# Side-chain edits in an antibody Fv designed against pyridoxamine 5-phosphate oxidase

The target was pyridoxamine 5-phosphate oxidase from Vibrio.

Target sequence: MSINLSNLSASEKNKIELDKQASFLVWKLREAKAGPDEIDQAAAKIADDEEQASFLESVAKYKRVMGVA

Starting Fv, with heavy (HC) and light (LC) chains each numbered sequentially: VH: QVQLQESGPGLVKPSETLSLTCTVSGGLRLFFFYSWIRQPPGKGLEWIGYITKSGSTNYNPSLKSRVTISVDTAKNQFSLNLNSVTAADTAVYYCARQRGLVSLGGVYPGAFDVWGQGTPVTVSS VL: DIVMTQSPLSLPVTPGEPASMSCRSSQSLLSSDGRTLLDWYLQKPGQSPQLLIYLVSKRASGVSDRFSGSGSGTNFTLKISRVEAEDVGVYYCMQTLNGQATFGPGTKVDIK

Computed backbone of the complex, before any changes:
């Protein structure tokens, strides 16, 4: 029934944390508490190609959900 | 820390192809754009074009017919070929990295945050 | 085709005093994401260009807070609050709207 998080790879765990970070950054952008540069800086720190792609997908998702351009 | 270093011949004969390579210490990354920029003696900066790690290119329209930029991900290198050179192509050639900017449509190029030292190229018989 | 112009082309300065220079674009540099894609570079004598200011007003890492950028649309300004001898060089503005980079002609800053 429940998903066992102990079976996730390090990359999968990182993608979960990056999804949380994306949600927070888009929220800050919507609330005018940060500019878009904070999202760019976070993306720039991600060295792994798959994790970076996952982060960018999460940012796009939360921009749609929160109505942010 | 990322460093960019140009290499290639400093002298090229007219009508031949100028070929330069930039080695990216720290590796090529998808969030960045890898550009060539040149500066003729005593003149300003002219952007030549970029390539991404995935091989997508964009060229200065005034040079596009003579320019090819390529990438070798295994060697962490990207290269410039400029065909049919003349004396007007004499310049210092820089490689530089552009940081990406996140948009809903993807990633687009921003500022040049890291530059190579530059390599002088003279076109002369 | 976005044309970038800068004034003055030559700017003699006195150490300790403020300095200011302008950059103009032939069209707005505002992207659909609300960013204005205007950057400033300094090329000191004999050196490669280095990023000074990005996105109009943000200082690059390690850049002194004596440098500030401002502007919007098509009109941009770089200011140095107190000029130092190490500030000598050519200052280039640059745009990347639509994915292609264009540099201005540069403002050459020299000590009087």
């Amino acid at each position: 029934m429940s998903i066992n998080l102990s079976n996730l790879s390090a990359s999968e765990k990182n993608k979960i944390e990056l999804d949380k970070q994306a949600s927070f950054l888009v929220w800050k952008l919507r609330e005018a508490k940060a500019g878009p540069d904070e999202i760019d800086q976070a993306a720039a720190k991600i060295a792994d190609d798959e994790e970076q792609a996952s982060f960018l997908e999460s940012v796009a998702k939360y921009k749609r959900v929160m109505g942010v351009a | 820390q990322v460093q960019l270093q140009e290499s290639g011949p400093g002298l090229v004969k007219p009508s031949e192809t100028l070929s330069l390579t930039c080695t990216v210490s720290g590796g090529l990354r998808l969030f960045f754009f890898y550009s060539w920029i040149r500066q003729p003696p005593g003149k300003g900066l002219e952007w030549i074009g970029y390539i991404t790690k995935s091989g997508s290119t964009n060229y200065n329209p005034s040079l596009k017919s003579r320019v090819t930029i390529s990438v070798d991900t295994a060697k962490n290198q990207f290269s410039l070929n400029l065909n049919s050179v003349t004396a007007a192509d004499t310049a210092v050639y820089y490689c530089a990295r552009q940081r990406g900017l996140v948009s809903l449509g993807g990633v687009y190029p921003g500022a040049f945050d890291v530059w190579g030292q530059g390599t002088p190229v003279t076109v002369s018989s | 085709d976005i044309v970038m112009t800068q004034s003055p082309l030559s700017l003699p300065v006195t150490p300790g005093e403020p300095a200011s220079m302008s950059c103009r674009s032939s069209q707005s540099l505002l992207s659909s994401d609300g960013r204005t894609l205007l950057d400033w570079y300094l090329q000191k004598p004999g050196q490669s260009p280095q990023l000074l200011i990005y996105l109009v007003s943000k200082r690059a890492s390690g850049v002194s807070d004596r440098f500030s950028g401002s502007g919007s649309g098509t009109n941009f300004t770089l200011k140095i609050s107190r000029v130092e001898a190490e500030d000598v060089g050519v200052y280039y503005c640059m745009q990347t709207l639509n994915g292609q980079a264009t540099f201005g002609p540069g403002t050459k800053v020299d000590i009087k």

All structures and changes in binding were predicted by a computational model, and none was measured.

## 1. HC Phe32 to Met

HC Phe32, which rested against target Ala44 from CDR-H1, became Met. The candidate was a poorer predicted binder than the starting design, which remained the current lead. Met only grazed Ala44, and HC Arg99 lost its salt bridge to target Asp37. A flat ring probably covered the small alanine better.

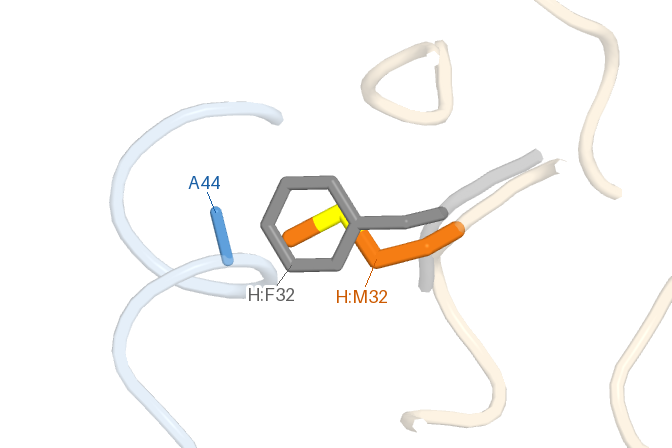
HC Phe32 to Met beside target Ala44, with the old side chain gray, the new one orange and target residues blue. Only one of the repeated predictions is pictured each time, with dashes for its possible hydrogen bonds; only those that persist from model to model count as bonds in the text.

## 2. HC Phe31 to Leu

Leu replaced HC Phe31, which lay against target Asp40, Ala43, Ala44 and Gln52 and hydrogen-bonded to Gln52 through its backbone. A far poorer predicted binder resulted. The complex could not be modelled reliably, suggesting that this helical patch needed a broad ring as well as hydrophobicity.

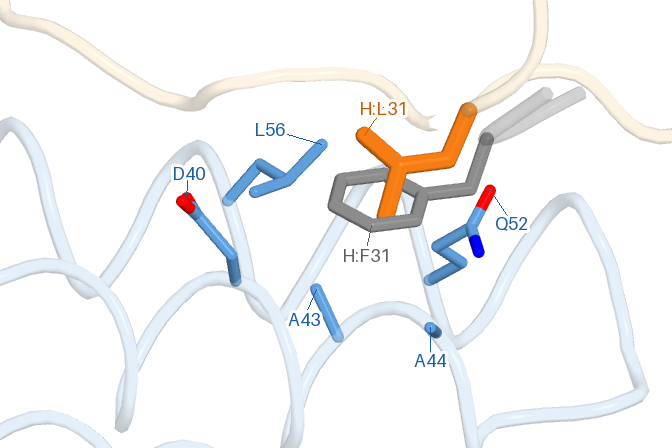
HC Phe31 to Leu, with target Asp40, Ala43, Ala44 and Gln52.

## 3. HC Leu104 to Asp

In CDR-H3, HC Leu104 touched target Ala60, Lys63 and Ala69. Changing it to Asp gave a comparable predicted binder, and the edit was not kept. Asp formed a salt bridge with Lys63, perhaps offsetting the lost packing and the loss of HC Phe31's hydrogen bond.

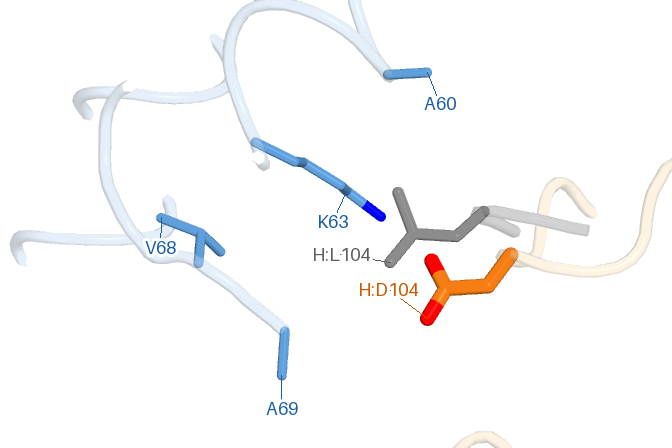
HC Leu104 to Asp, with target Ala60, Lys63 and Ala69.

## 4. LC Arg35 to Asp

LC Arg35 in CDR-L1 contacted target Pro36 and formed a salt bridge with target Asp40. With Asp in its place, the Fv was a poorer predicted binder. The new carboxylate sat near Asp40, presumably turning attraction into repulsion.

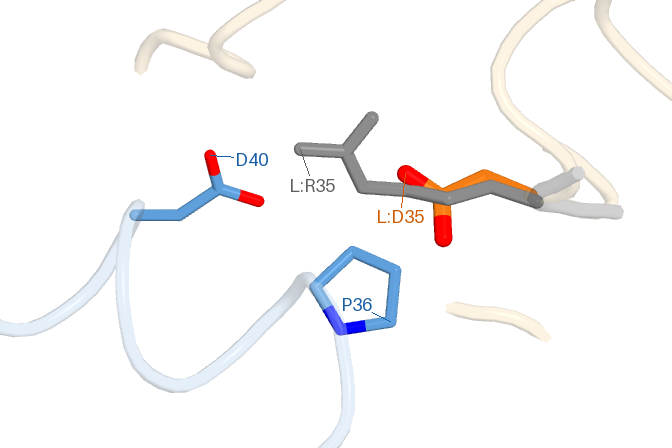
LC Arg35 to Asp, with target Pro36 and Asp40.

## 5. HC Val102 to His

His replaced HC Val102, a CDR-H3 residue that packed against target Ile39 and Leu56 while its backbone hydrogen-bonded to target Asp40. This candidate was a poorer predicted binder. His kept the bond and the Leu56 contact but traded Ile39 for target Val59. Its polar ring may have suited these hydrophobic neighbours badly.

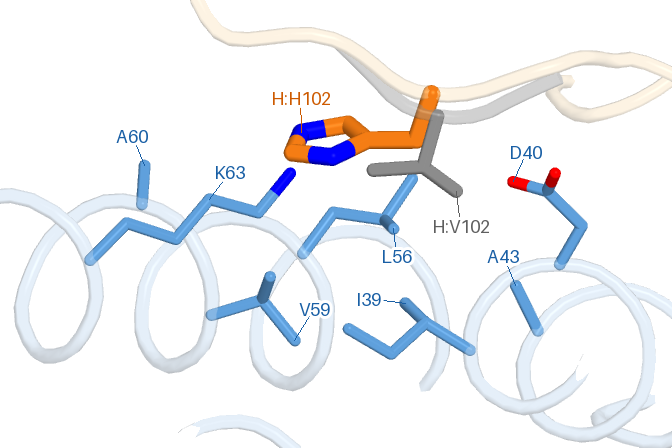
HC Val102 to His, with target Ile39, Asp40, Leu56 and Val59.

## 6. HC Val102 to Thr

HC Val102, against target Ile39 and Leu56, was next changed to the similarly shaped Thr. The edit produced a poorer predicted binder. Thr added a hydrogen bond to target Asp40 but left Ile39, while HC Phe31 lost its hydrogen bond and HC Leu104 its contact with target Lys63. Nonpolar packing seemed to be worth more here than a polar bond.

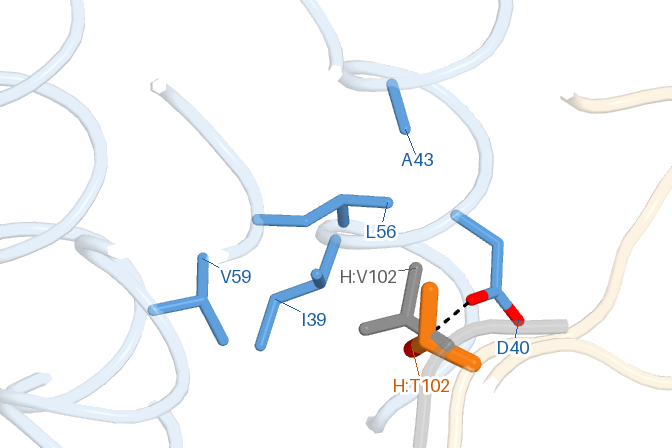
HC Val102 to Thr, with target Ile39, Asp40 and Leu56.

## 7. HC Phe31 to Thr and HC Lys53 to Asn

Thr replaced HC Phe31 on the patch around target Ala43, and Asn replaced HC Lys53, the CDR-H2 salt-bridge partner of target Asp49. Together they made a far poorer predicted binder, with no dependable structure. Removing the ring may have sufficed, given candidate 2, but the lost charge could also have contributed.

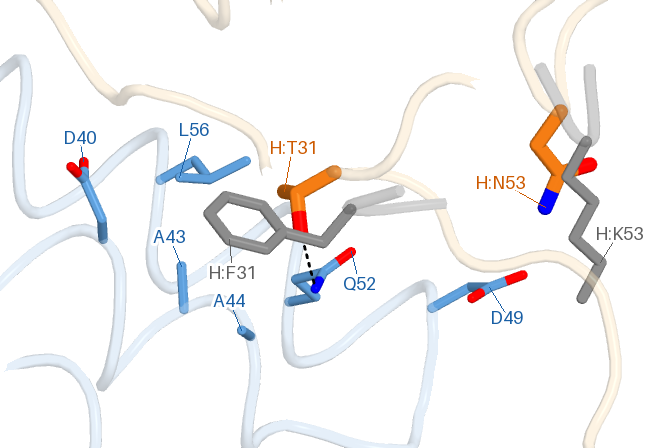
HC Phe31 to Thr and HC Lys53 to Asn, with target Ala43, Ala44, Asp49 and Gln52.

## 8. HC Phe32 to Leu and HC Leu104 to Val

HC Phe32, on target Ala44, became Leu, while HC Leu104, on target Ala60, Lys63 and Ala69, became Val. The result was a poorer predicted binder. Leu32 made no stable contact, Val104 no longer reached Ala60, and nearby CDR-H1 contacts rearranged. Either smaller side chain could have cost useful packing.

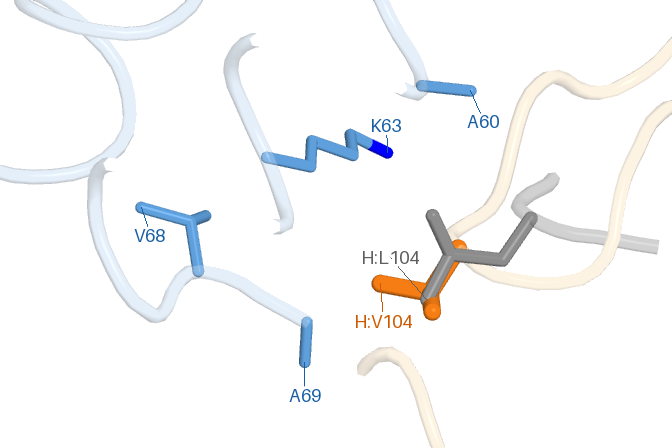
HC Leu104 to Val, with target Ala60, Lys63 and Ala69.

## 9. HC Leu30 to Ile and HC Lys53 to Pro

HC Leu30 packed against target Asp49, and HC Lys53 paired with its charge. Changing them to Ile and Pro, respectively, yielded a much poorer predicted binder whose placement was uncertain. Proline removed the charge and may have distorted CDR-H2, although neither edit was tested alone.

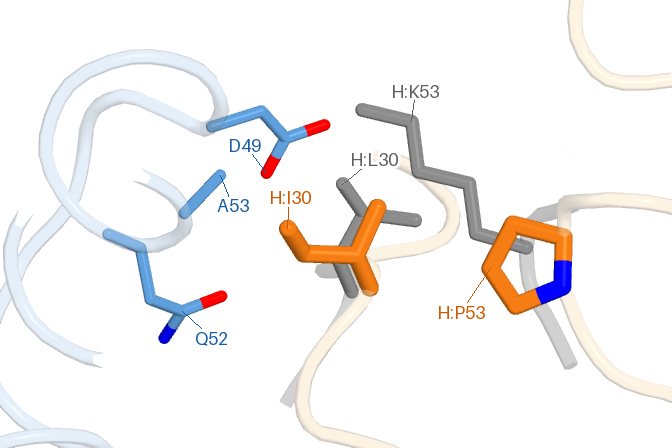
HC Leu30 to Ile and HC Lys53 to Pro, with target Asp49, Gln52 and Ala53.

## 10. HC Leu30 to Thr and LC Tyr54 to Leu

Thr replaced HC Leu30 beside target Asp49, and Leu replaced framework residue LC Tyr54, which hydrogen-bonded to target Asp37 and Gln41. The candidate was a poorer predicted binder. Thr30 gained hydrogen bonds to target Asp49 and Gln52, but Leu54 found no lasting contact. Losing the tyrosine's bonds possibly outweighed the gain.

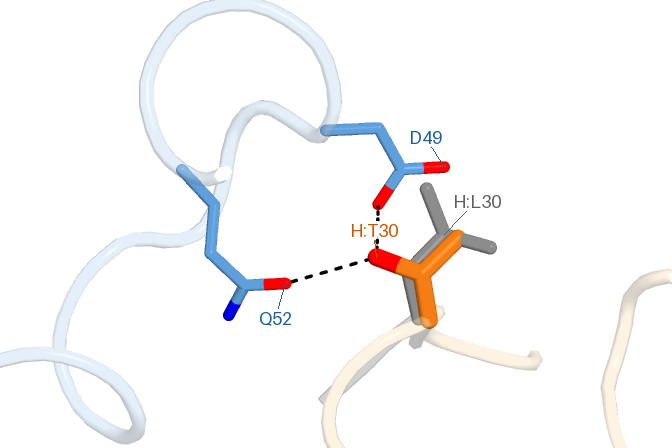
HC Leu30 to Thr, with target Asp49 and Gln52.

## 11. HC Gly100 to Pro and HC Val102 to Ile

HC Gly100, which only brushed target Asp40, became Pro, and HC Val102, on target Ile39 and Leu56, became Ile. This was a far poorer predicted binder, and no clear binding arrangement emerged. Proline may have blocked a loop shape that glycine allowed, though Ile could have shared the responsibility.

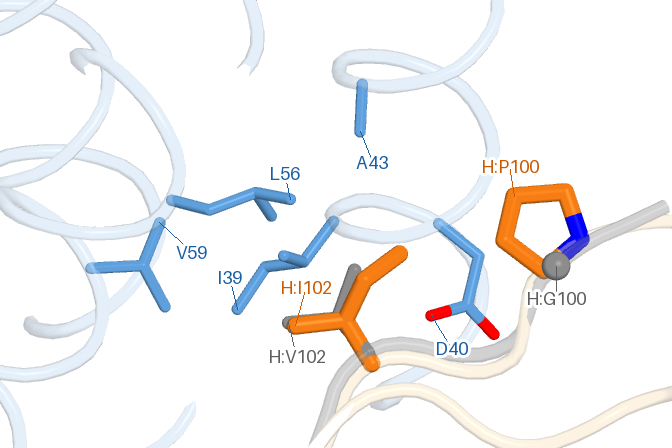
HC Gly100 to Pro and HC Val102 to Ile, with target Ile39, Asp40 and Leu56.

## 12. HC Val102 to Phe

Phe replaced HC Val102 against target Ile39 and Leu56. The candidate was a better predicted binder and became the current lead. Phe preserved those contacts and the backbone bond to target Asp40 while reaching target Val59. HC Arg29 also engaged target Ala47, and HC Phe31 reached Leu56 but lost its hydrogen bond. A nonpolar ring probably filled this hydrophobic surface better than Val, without the polarity of His or Thr.

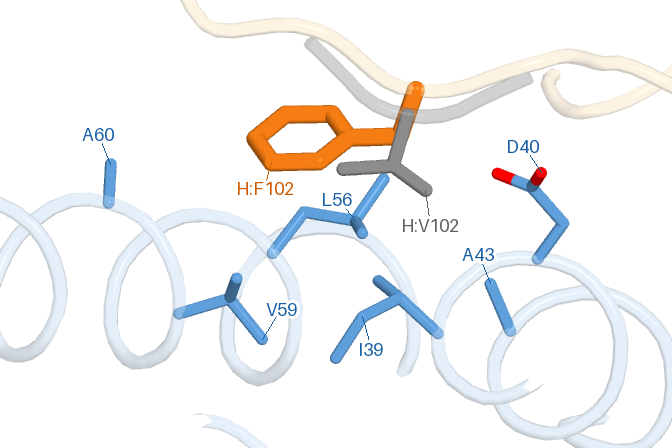
HC Val102 to Phe, with target Ile39, Asp40, Leu56 and Val59.

## 13. HC Arg29 to Met

In the current lead, HC Arg29 in CDR-H1 hydrogen-bonded to the backbone of target Ala44, Ile46 and Ala47. Substituting Met made a far poorer predicted binder that could not be placed reliably. Arg likely anchored carbonyls exposed at the end of the target helix, which Met's side chain could not do.

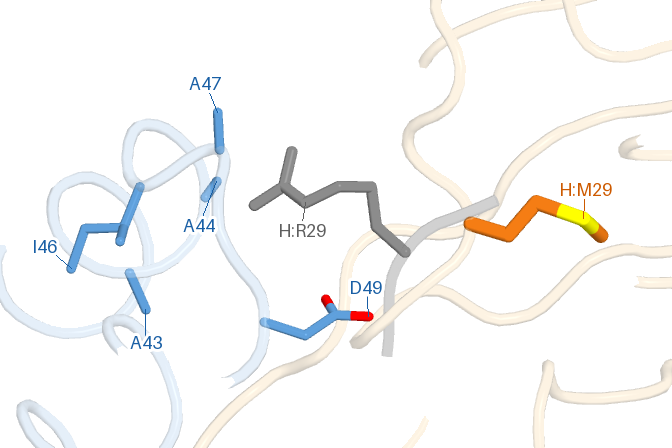
HC Arg29 to Met, superimposed on the earlier design's pose, with target Ala44, Ile46 and Ala47.

## 14. HC Phe31 to Asn

HC Phe31, now touching target Asp40, Ala43, Ala44, Gln52 and Leu56, was changed to Asn. The Fv became a much poorer predicted binder, with no trustworthy model of the complex. Like Leu, the small amide apparently could not replace the ring's packing surface.

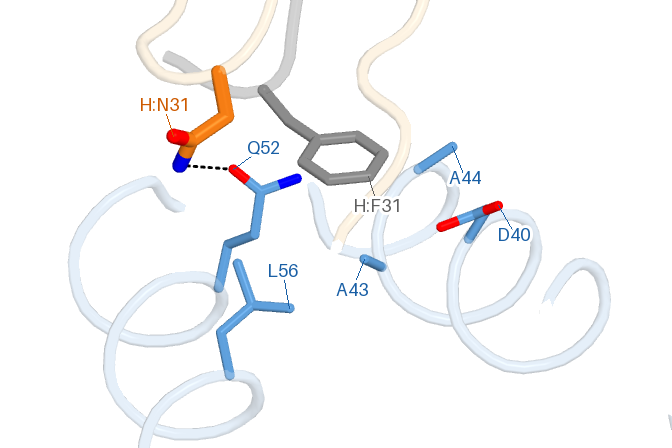
HC Phe31 to Asn, with target Asp40, Ala43, Ala44, Gln52 and Leu56.

## 15. LC Leu55 to Arg

Arg replaced LC Leu55, which leaned on target Asp37 from CDR-L2. The outcome was a poorer predicted binder. Arg55 and LC Lys58 gained salt bridges to Asp37, but LC Tyr54 lost its hydrogen bond and packing there. The new charge pairs may have displaced more useful contacts.

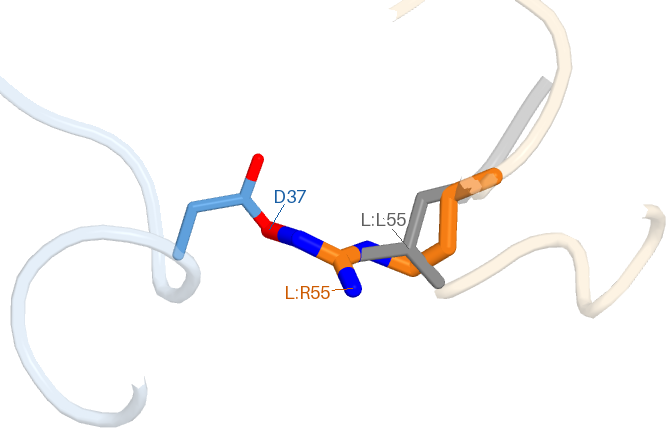
LC Leu55 to Arg, with target Asp37.

## 16. HC Phe31 to Asn and HC Phe102 to Arg

HC Phe31 and HC Phe102, which both touched target Leu56, became Asn and Arg, respectively. This far poorer predicted binder had no well-defined position on the target. Asn31 alone had already caused a large drop, so the effect of Arg102 remained unclear.

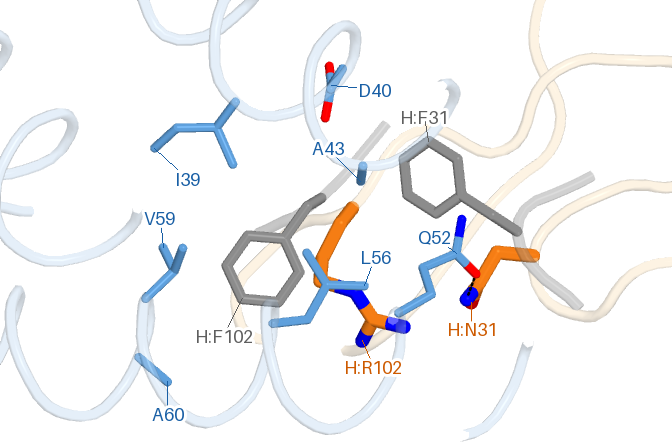
HC Phe31 to Asn and HC Phe102 to Arg, with target Ile39, Ala43, Gln52 and Leu56.

## 17. HC Lys53 to Arg and LC Arg35 to Lys

HC Lys53, paired with target Asp49, became Arg, and LC Arg35, paired with target Asp40, became Lys. A better predicted binder resulted, and both edits joined the current lead. The salt bridges persisted, Lys35 touched target Pro36, and HC Leu101 met Asp40. However, HC Arg29 released target Ala47, and HC Leu30 lost a backbone bond to Asp49. These mixed changes did not clearly explain the gain or single out either edit.

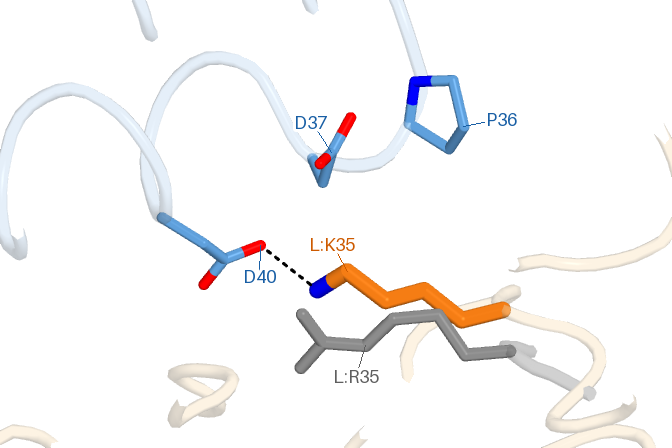
LC Arg35 to Lys, with target Pro36, Asp37 and Asp40.

## 18. HC Phe102 to Trp and HC Leu104 to Asp

Trp replaced HC Phe102 on target Leu56 and Val59, and Asp replaced HC Leu104 on target Ala60 and Lys63. The candidate was a far poorer predicted binder than the current lead. Trp spread onto target Ile39, Ala60 and Lys63, Asp104 scarcely reached Lys63, and HC Arg29 and HC Phe31 lost their hold on target Ala44. Since Asp104 had been neutral in the starting design, the bulkier ring may have crowded its neighbours, although Trp was never tested alone.

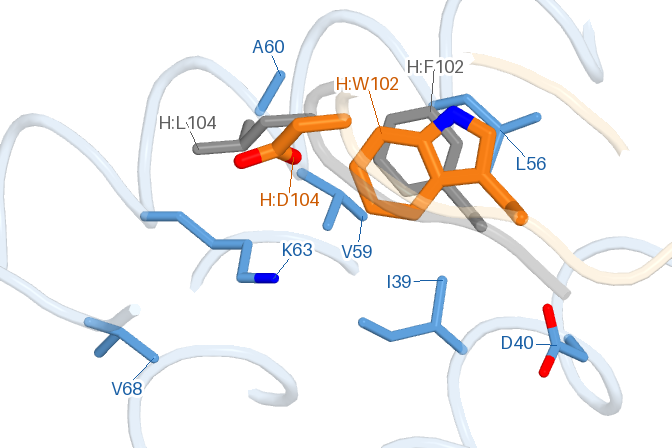
HC Phe102 to Trp and HC Leu104 to Asp, with target Leu56, Val59, Ala60 and Lys63.

## The resulting design and the target's preferences

Candidate 17 was the best overall and a far better predicted binder than the starting design. It carried HC Val102 to Phe, HC Lys53 to Arg and LC Arg35 to Lys.

Final sequence: VH: QVQLQESGPGLVKPSETLSLTCTVSGGLRLFFFYSWIRQPPGKGLEWIGYITRSGSTNYNPSLKSRVTISVDTAKNQFSLNLNSVTAADTAVYYCARQRGLFSLGGVYPGAFDVWGQGTPVTVSS VL: DIVMTQSPLSLPVTPGEPASMSCRSSQSLLSSDGKTLLDWYLQKPGQSPQLLIYLVSKRASGVSDRFSGSGSGTNFTLKISRVEAEDVGVYYCMQTLNGQATFGPGTKVDIK

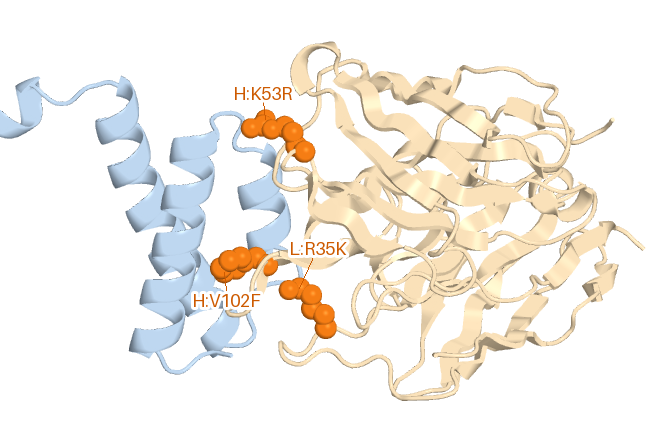
The whole final complex, with the target pale blue, the binder pale orange and side chains that differ from the start as orange spheres.

The predictions favoured a nonpolar centre, with HC Phe31 over target Ala43, Ala44 and Leu56, and HC Phe102 over target Leu56 and Val59. Around it, they favoured HC Arg29 bonding to the target backbone, and positive side chains at HC 53 and LC 35 facing target Asp49 and Asp40. HC Phe32 was preferred to smaller residues, whereas HC 104 accepted Leu or, beside Val102, Asp.

They disfavoured shrinking HC Phe31, removing HC Arg29's hydrogen-bond donors, making HC 102 polar and placing an acid at LC 35. Loop prolines and Trp at HC 102 also fared poorly, though they were tried only in paired edits. An added hydrogen bond or salt bridge did not by itself improve predicted binding when it cost existing packing.